Student: The target is DNA replication complex GINS protein PSF3 from Vairimorpha.

Target sequence: MNLLPLEDIVNAETKIKVVFNHKINNFGFLINDTTQDIEVGVKVDVPLYIAQFLLENKHCTLVNEILSEEIKNDLRANSSIINLNLLYTYFYYFISNFEDNDYVLNIMFSRYNCLFKLILKERLDEDDLYILDVSEKKVITTARKYFLLYRTFFIKS

Starting minibinder: SRFFKILMAFQDRPIPSIDGIDPEVEELLDKLKEKSKETKKNGNEKIADDAIGAVIFVIVIAAYKPTEKEIEGIKKVVKEVLNQ

Folding the sequences together gives this model.
């Protein structure tokens, strides 16, 4: 059984709804249609990697904002209380395709005090974890692995 | 790969309570960061991510001015990571 890297899984399985800015001849084969032209204004769900290509070349625009201005303001003001899983299951991986690295980094940095507390906490509850992005959970789990190893040396458990 | 670059930049940001970090701990952090970069270049993202987690763990402990015994514990953790 081959396991794909998380990035490849997100790129292949995540669909983004786009709308085409102009007619594109014989483009249907890329989106599961054969030999059909794509007309202006048609909305299509495409895999993330195809969406990135189309957006970069200005062939389409997003139907829905990746992050609304309201959500961006909430993240700027109170990022540590936002449940990132409710926004996107793979939040950081997903938005890093559309947002500047500095913006993504600032969100992560504003939440790191909460993450540090969870790393040192004796036991993690489900309530501690449910607001975290998959990547944040991975970092905490890995750091706690080494914290627990450290404790066995220091405390003689 | 963009997420990995973001994580590396996150590690470089100053943590408010770390002043005068023990030079020996700082050297261990540098070794862990290099391990993460090498492992990522070799395509083993799980081990590279584990190394990042170890860096964050060491930073957290270093913020509390570790004793000599605590530094020895950090060294043992770092050896486990570097041997992966």
């Amino acid at each position: 059984m081959n396991l794909l890297p998380l990035e490849d899984i997100v790129n292949a399985e995540t669909k983004i709804k786009v709308v085409f800015n102009h007619k594109i001849n014989n483009f249907g084969f890329l989106i599961n249609d054969t030999t059909q032209d794509i007309e202006v204004g048609v909305k299509v769900d495409v895999p993330l990697y195809i969406a990135q290509f189309l957006l970069e070349n200005k062939h389409c625009t997003l139907v829905n904002e990746i992050l609304s201005e309201e959500i961006k303001n909430d993240l700027r003001a109170n990022s540590s209380i936002i449940n990132l899983n409710l926004l996107y299951t793979y939040f950081y991986y997903f938005i890093s395709n559309f947002e500047d690295n500095d913006y993504v980094l600032n969100i992560m940095f504003s939440r790191y005090n909460c993450l540090f507390k969870l790393i040192l906490k004796e036991r993690l509850d489900e309530d501690d974890l449910y607001i975290l992005d998959v990547s944040e959970k991975k970092v905490i789990t890995t750091a706690r692995k080494y914290f627990l190893l450290y404790r066995t040396f220091f405390i003689k458990s | 790969s963009r997420f990995f670059k973001i994580l590396m930049a996150f590690q470089d940001r100053p943590i408010p309570s770390i002043d005068g970090i023990d030079p020996e701990v700082e050297e261990l952090l540098d070794k862990l960061k290099e391990k993460s970069k090498e492992t990522k270049k070799n395509g083993n993202e799980k081990i590279a991510d584990d190394a990042i987690g170890a860096v964050i763990f060491v930073i957290v402990i270093a913020a509390y001015k570790p004793t000599e015994k605590e530094i020895e514990g950090i060294k043992k953790v770092v050896k486990e990571v570097l041997n992966q």

Tutor: Every structure and every change in binding discussed here is computed, not measured.

Student: What does p.Gln11Val do in the binder's first helix?

Tutor: It ranks far higher than the starting design and becomes the parent. Neither glutamine nor valine keeps steady contact with the target, so the contacts leave the gain unexplained.

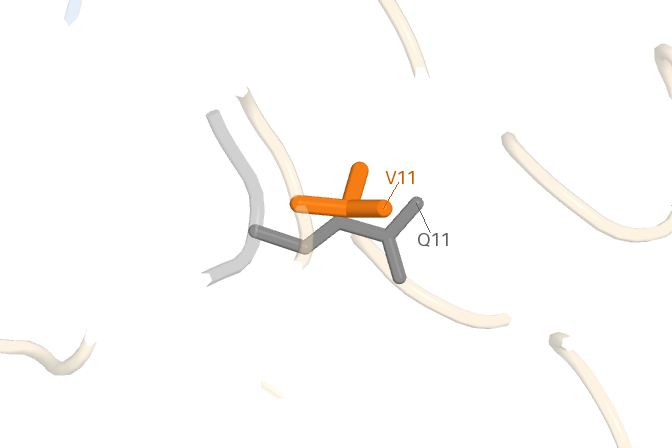
The p.Gln11Val site, with the old side chain gray and the new one orange; target residues, blue in these close-ups, are too distant to appear. In every panel, a dashed line is a polar contact in that particular model; the description keeps to bonds found in a majority of the models.

Student: And p.Arg2Val, near the start of that helix?

Tutor: That comes out behind in the prediction and is dropped. Arginine lies against the target's Ser96 and hydrogen-bonds to its backbone and to Asn101. Valine instead meets target Tyr93, with a backbone hydrogen bond to Glu7. Losing arginine's long polar reach may matter, though contacts also shift elsewhere.

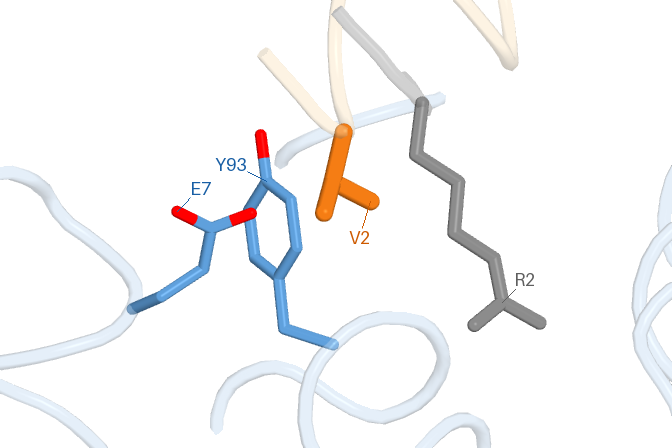
The p.Arg2Val site with target Glu7 and Tyr93, the old binder overlaid on the new pose.

Student: What about p.Asp50Pro in helix 3?

Tutor: It ranks far lower, with no reliable placement on the target. Aspartate forms a salt bridge with target Lys145. Proline removes that charge and lacks a backbone hydrogen-bond donor, so it may also distort the helix.

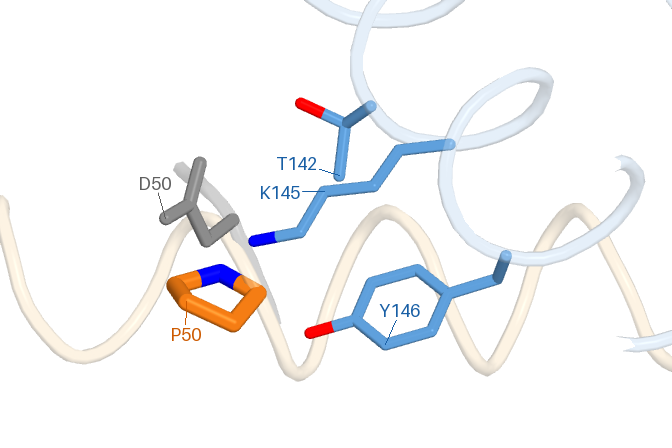
The p.Asp50Pro site with target Thr142, Lys145 and Tyr146.

Student: Further along that helix, p.Phe57Trp?

Tutor: The design falls far behind, and its docking is uncertain. Phenylalanine nestles among the target's Ala143, Tyr146, Phe147 and Tyr150. Tryptophan's larger double ring probably does not fit there.

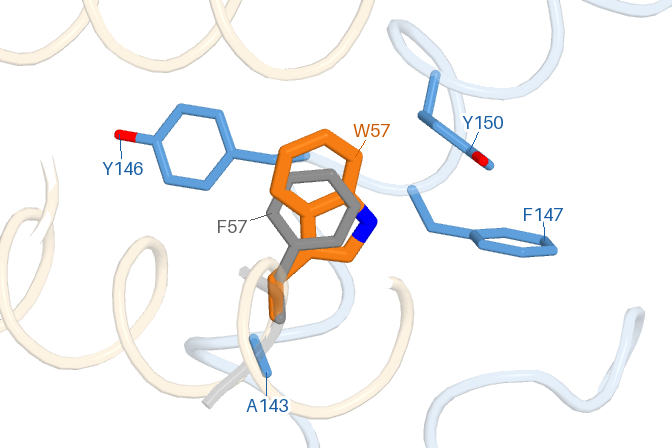
The p.Phe57Trp site with target Ala143, Tyr146, Phe147 and Tyr150.

Student: How does p.Ile74Phe fare in helix 4?

Tutor: Far lower than the parent, again without a dependable pose. Isoleucine rests against target Tyr150, and a rigid ring may crowd either that contact or the binder's own helices.

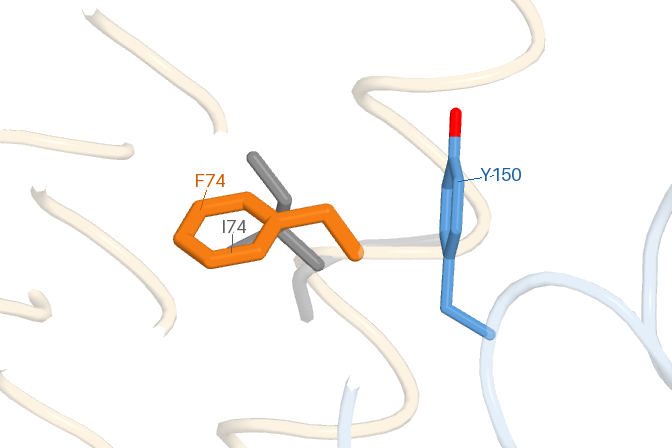
The p.Ile74Phe site with target Tyr150.

Student: Back in helix 3, p.Ile61Tyr?

Tutor: This also ranks far lower, and the complex is unresolved. Isoleucine offers a compact nonpolar surface to target Phe147 and Tyr150. Tyrosine's bulk and hydroxyl may be hard to accommodate. The parent still carries only Val11.

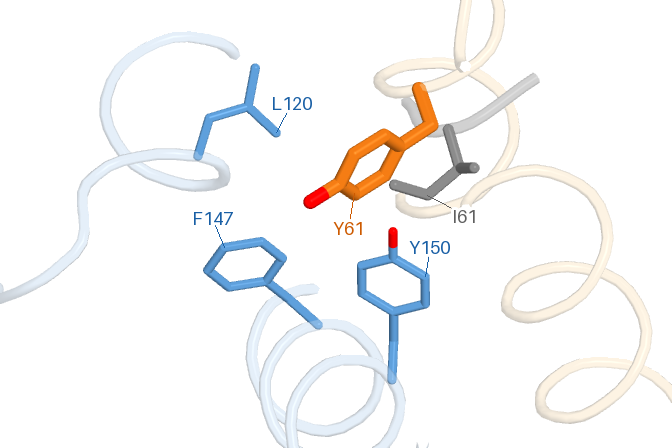
The p.Ile61Tyr site with target Leu120, Phe147 and Tyr150.

Student: What happens with p.Gly73Ala in helix 4?

Tutor: It ranks about level and is not kept. Glycine only grazes the target's Tyr150, Phe153 and Phe154, whereas alanine's methyl settles against them. Added contact need not improve predicted binding.

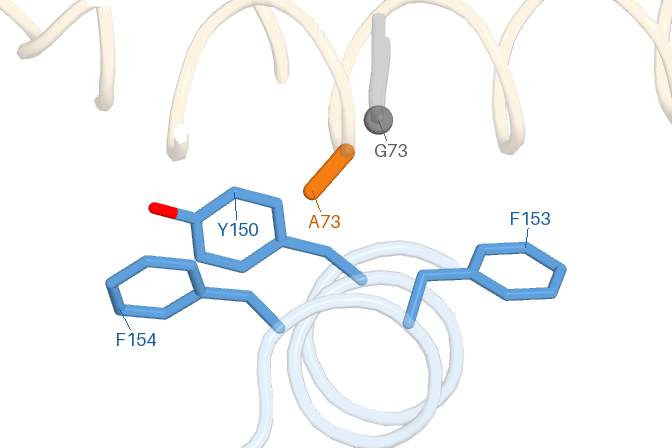
The p.Gly73Ala site with target Tyr150, Phe153 and Phe154.

Student: And p.Pro14Leu in helix 1?

Tutor: It comes out far ahead in the prediction and joins Val11 in the parent. Proline has no lasting target contact, but leucine reaches the target's Phe109, Tyr112 and Phe116. Covering those aromatic rings with a nonpolar side chain plausibly explains the gain, and removing proline may also steady the helix.

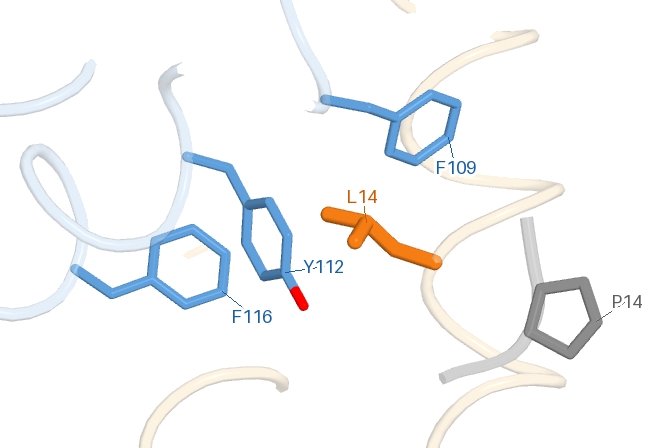
The p.Pro14Leu site with target Phe109, Tyr112 and Phe116.

Student: What of p.Phe57Tyr/p.Glu70Met/p.Lys76Arg, across helices 3 and 4?

Tutor: Together they rank far lower and are discarded. Binder residue 57 keeps most of its neighbors but trades target Tyr150 for Phe154, as does residue 70. Arg76 keeps lysine's contact with target Phe153 and adds Tyr150, which the binder's Ile61 and Ile74 lose. That rearrangement may be costly, but no substitution can be blamed alone.

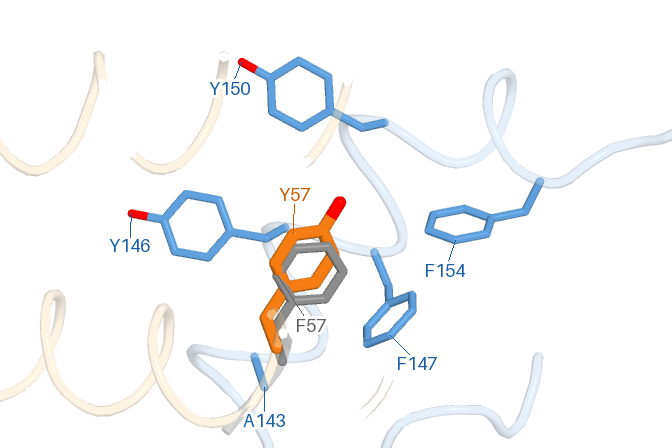
The p.Phe57Tyr site with target Ala143, Tyr146, Phe147, Tyr150 and Phe154.

Student: Does reversing a helix 1 charge with p.Arg13Asp matter?

Tutor: The ranking hardly moves, so arginine stays. Its salt bridge to target Asp102 disappears, while aspartate still touches target Phe109. The bridge therefore seems dispensable.

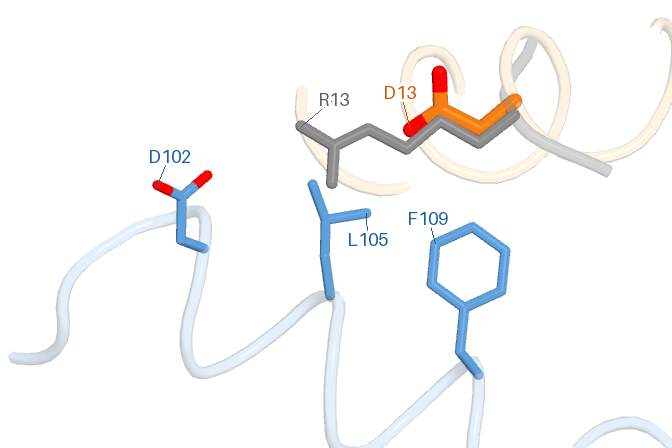
The p.Arg13Asp site with target Asp102, Leu105 and Phe109.

Student: What does p.Gly73Ala do now that the parent has Leu14?

Tutor: It again comes out level and is left behind. Where glycine skims the target's aromatic cluster, alanine this time sits firmly against Tyr150 only. A methyl here appears tolerated but of little value.

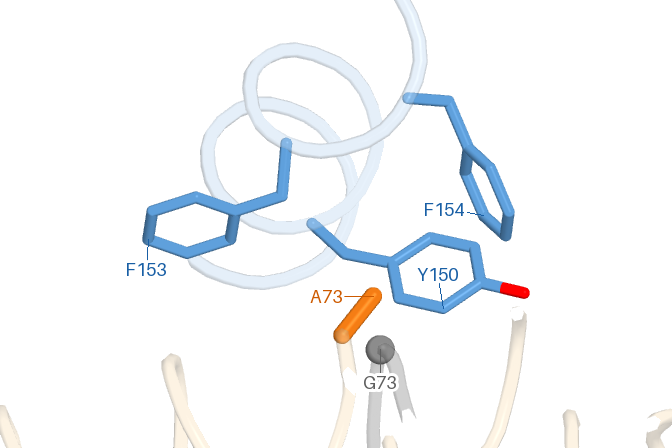
The p.Gly73Ala site in the Leu14 parent, with target Tyr150, Phe153 and Phe154.

Student: How about p.Ile6Lys/p.Leu7Glu in helix 1 with p.Glu80Leu in helix 4?

Tutor: The set ranks about the same, and the parent stands. Lys6 loses isoleucine's contact with target Leu105 but stays against Ser96, Asn101 and Val104, hydrogen-bonding to Asn101 and the Ser96 backbone. Binder Arg2 meanwhile leaves Ser96. Residue 7 brushes target Met108 before and after, and residue 80 loosens from target Leu149. Gains and losses may cancel.

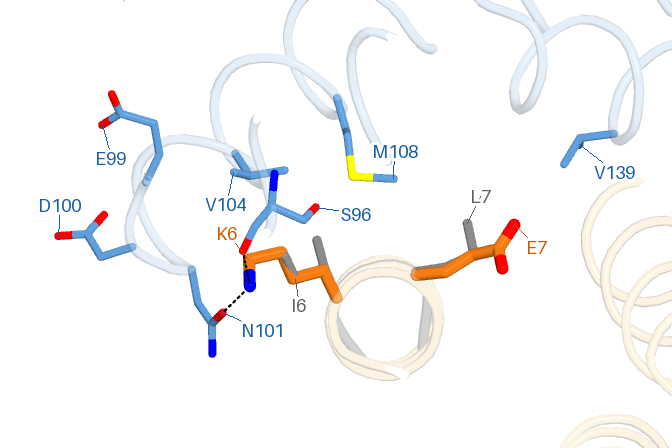
The p.Ile6Lys/p.Leu7Glu sites with target Ser96, Glu99, Asp100, Asn101, Val104, Met108 and Val139.

Student: And p.Ala9Lys, also in helix 1?

Tutor: There is no real change in rank, so it is not adopted. Both side chains lean on target Leu105. Lysine's hydrocarbon stem can probably stand in for alanine while its charge stays in solvent.

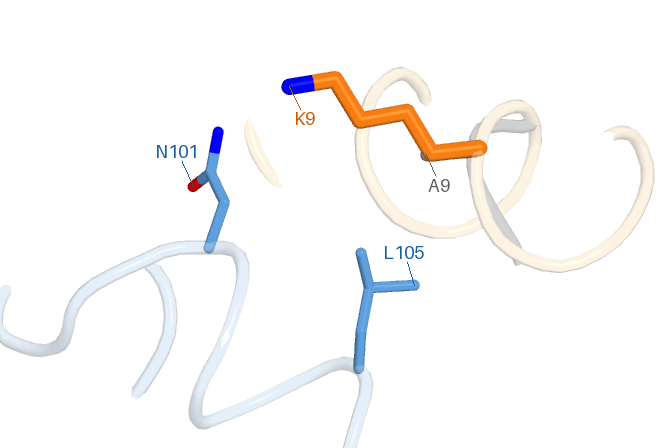
The p.Ala9Lys site with target Asn101 and Leu105.

Student: What comes of p.Phe10Leu/p.Pro16Ser/p.Gly73Ile, in helices 1 and 4?

Tutor: The combination ranks higher, and all three enter the parent. Leu10 keeps phenylalanine's contacts with target Met108, Phe109 and Tyr112 and adds Leu105. Residue 16 stays clear of the target. Ile73 presses against target Tyr150 and Phe153, which glycine only skims. Elsewhere, binder Lys40 gains a salt bridge to target Glu7, while binder Leu14 loses Tyr112 and Phe57 loses Tyr150. Better nonpolar fit is plausible, but the credit cannot be divided.

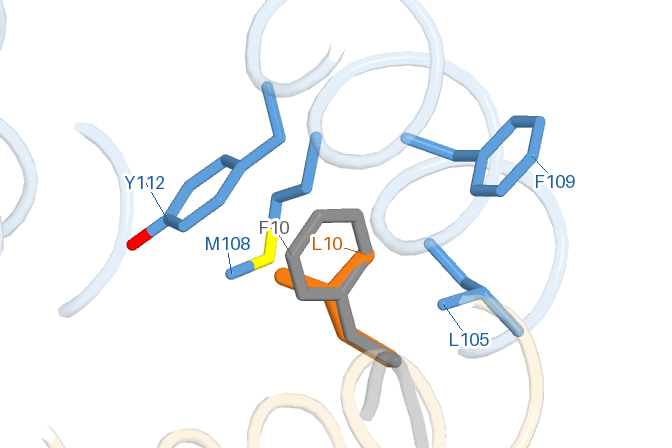
The p.Phe10Leu site with target Leu105, Met108, Phe109 and Tyr112.

Student: What about p.Ala63Arg in helix 3?

Tutor: It finishes about even with the parent and is set aside. Alanine makes no steady contact, while arginine hydrogen-bonds to target Asn113 and lies along Phe116. The cost of immobilizing a flexible side chain may offset those gains.

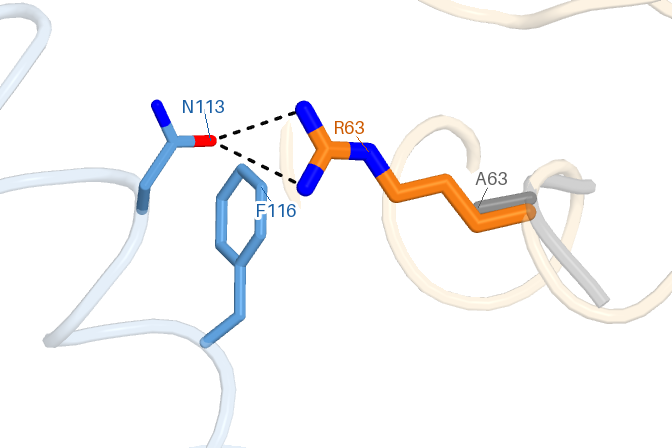
The p.Ala63Arg site with target Asn113 and Phe116.

Student: And p.Ile52Arg/p.Ala54Glu/p.Glu70Arg, in helices 3 and 4?

Tutor: That comes out far behind, leaving the parent unchanged. Residue 52 exchanges a faint contact with target Val139 for one with Lys138. Glu54 keeps alanine's contact with target Tyr146 and adds a hydrogen bond, while Arg70 loses glutamate's light touch on target Phe153 and Phe154. Binder Phe3, Leu10 and Leu14 each lose a nonpolar partner, although Leu14 regains target Tyr112. The new charges may unsettle the fit, but their effects are inseparable.

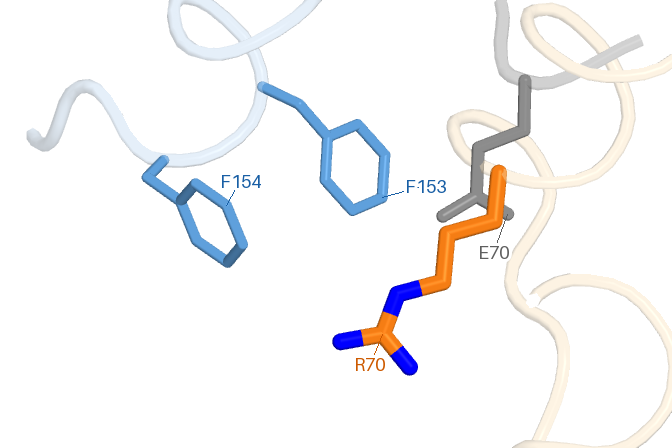
The p.Glu70Arg site with target Phe153 and Phe154.

Student: How does p.Leu10Ile do in helix 1?

Tutor: It ranks lower, so leucine remains. Isoleucine holds target Met108 and Tyr112 but loses Leu105 and Phe109, and binder Ala9 also leaves Leu105. Unlike leucine and phenylalanine, isoleucine branches right beside the backbone, which probably suits this patch less well.

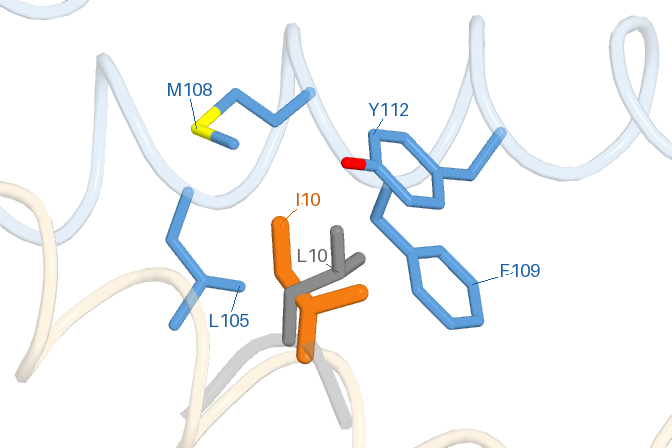
The p.Leu10Ile site with target Leu105, Met108, Phe109 and Tyr112.

Student: What about p.Arg13Gly in helix 1 with p.Glu70Phe/p.Glu80Arg in helix 4?

Tutor: The prediction puts it far behind, and it is dropped. Glycine gives up arginine's hydrogen bond to target Asn106 and most of its contact with Phe109. Phe70 sits more firmly on target Phe154 than glutamate does, and residue 80 remains marginal near target Tyr146. Since aspartate is tolerated at binder position 13, losing the side chain altogether could matter more than losing the charge, but this round does not isolate that.

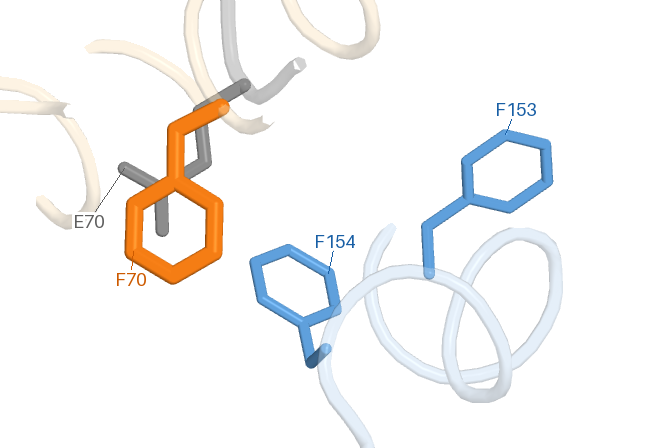
The p.Glu70Phe site with target Phe153 and Phe154.

Student: Which design ranks highest overall?

Tutor: The one carrying p.Phe10Leu/p.Gln11Val/p.Pro14Leu/p.Pro16Ser/p.Gly73Ile. It ranks far above the start, with a confidently predicted interface.

Final sequence: SRFFKILMALVDRLISSIDGIDPEVEELLDKLKEKSKETKKNGNEKIADDAIGAVIFVIVIAAYKPTEKEIEIIKKVVKEVLNQ

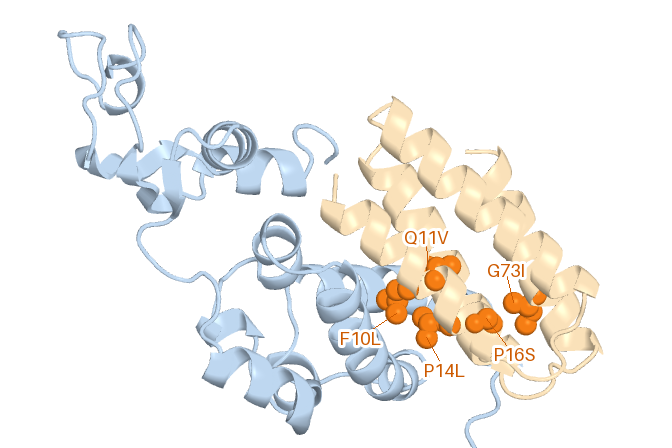
The final complex, with the target pale blue, the binder pale orange and side chains that differ from the start as orange spheres.

Student: So what does this target want from a binder?

Tutor: The predictions favor well-fitted nonpolar side chains over two aromatic-rich areas. On the target's Leu105, Met108, Phe109, Tyr112 and Phe116, they favor leucine at binder position 14, and leucine over isoleucine at 10, with binder Phe3 and Ile6 extending the contact. They also favor Val11, for reasons the contacts do not reveal.

Around the target's Tyr146, Phe147, Tyr150, Phe153 and Phe154, they favor keeping binder Phe57, Ile61 and Ile74. Ile73 fits there too, though its benefit is seen only in combination. Among polar binder residues, they favor retaining Arg2, and Asp50 opposite target Lys145, while positions 9, 13 and 63 tolerate changes in charge.

They disfavor proline at binder position 50 and larger aromatic rings at 57, 61 and 74. Every combination that replaces binder Glu70 also falls far behind, although that change never appears alone. An extra hydrogen bond or contact does not by itself guarantee better predicted binding.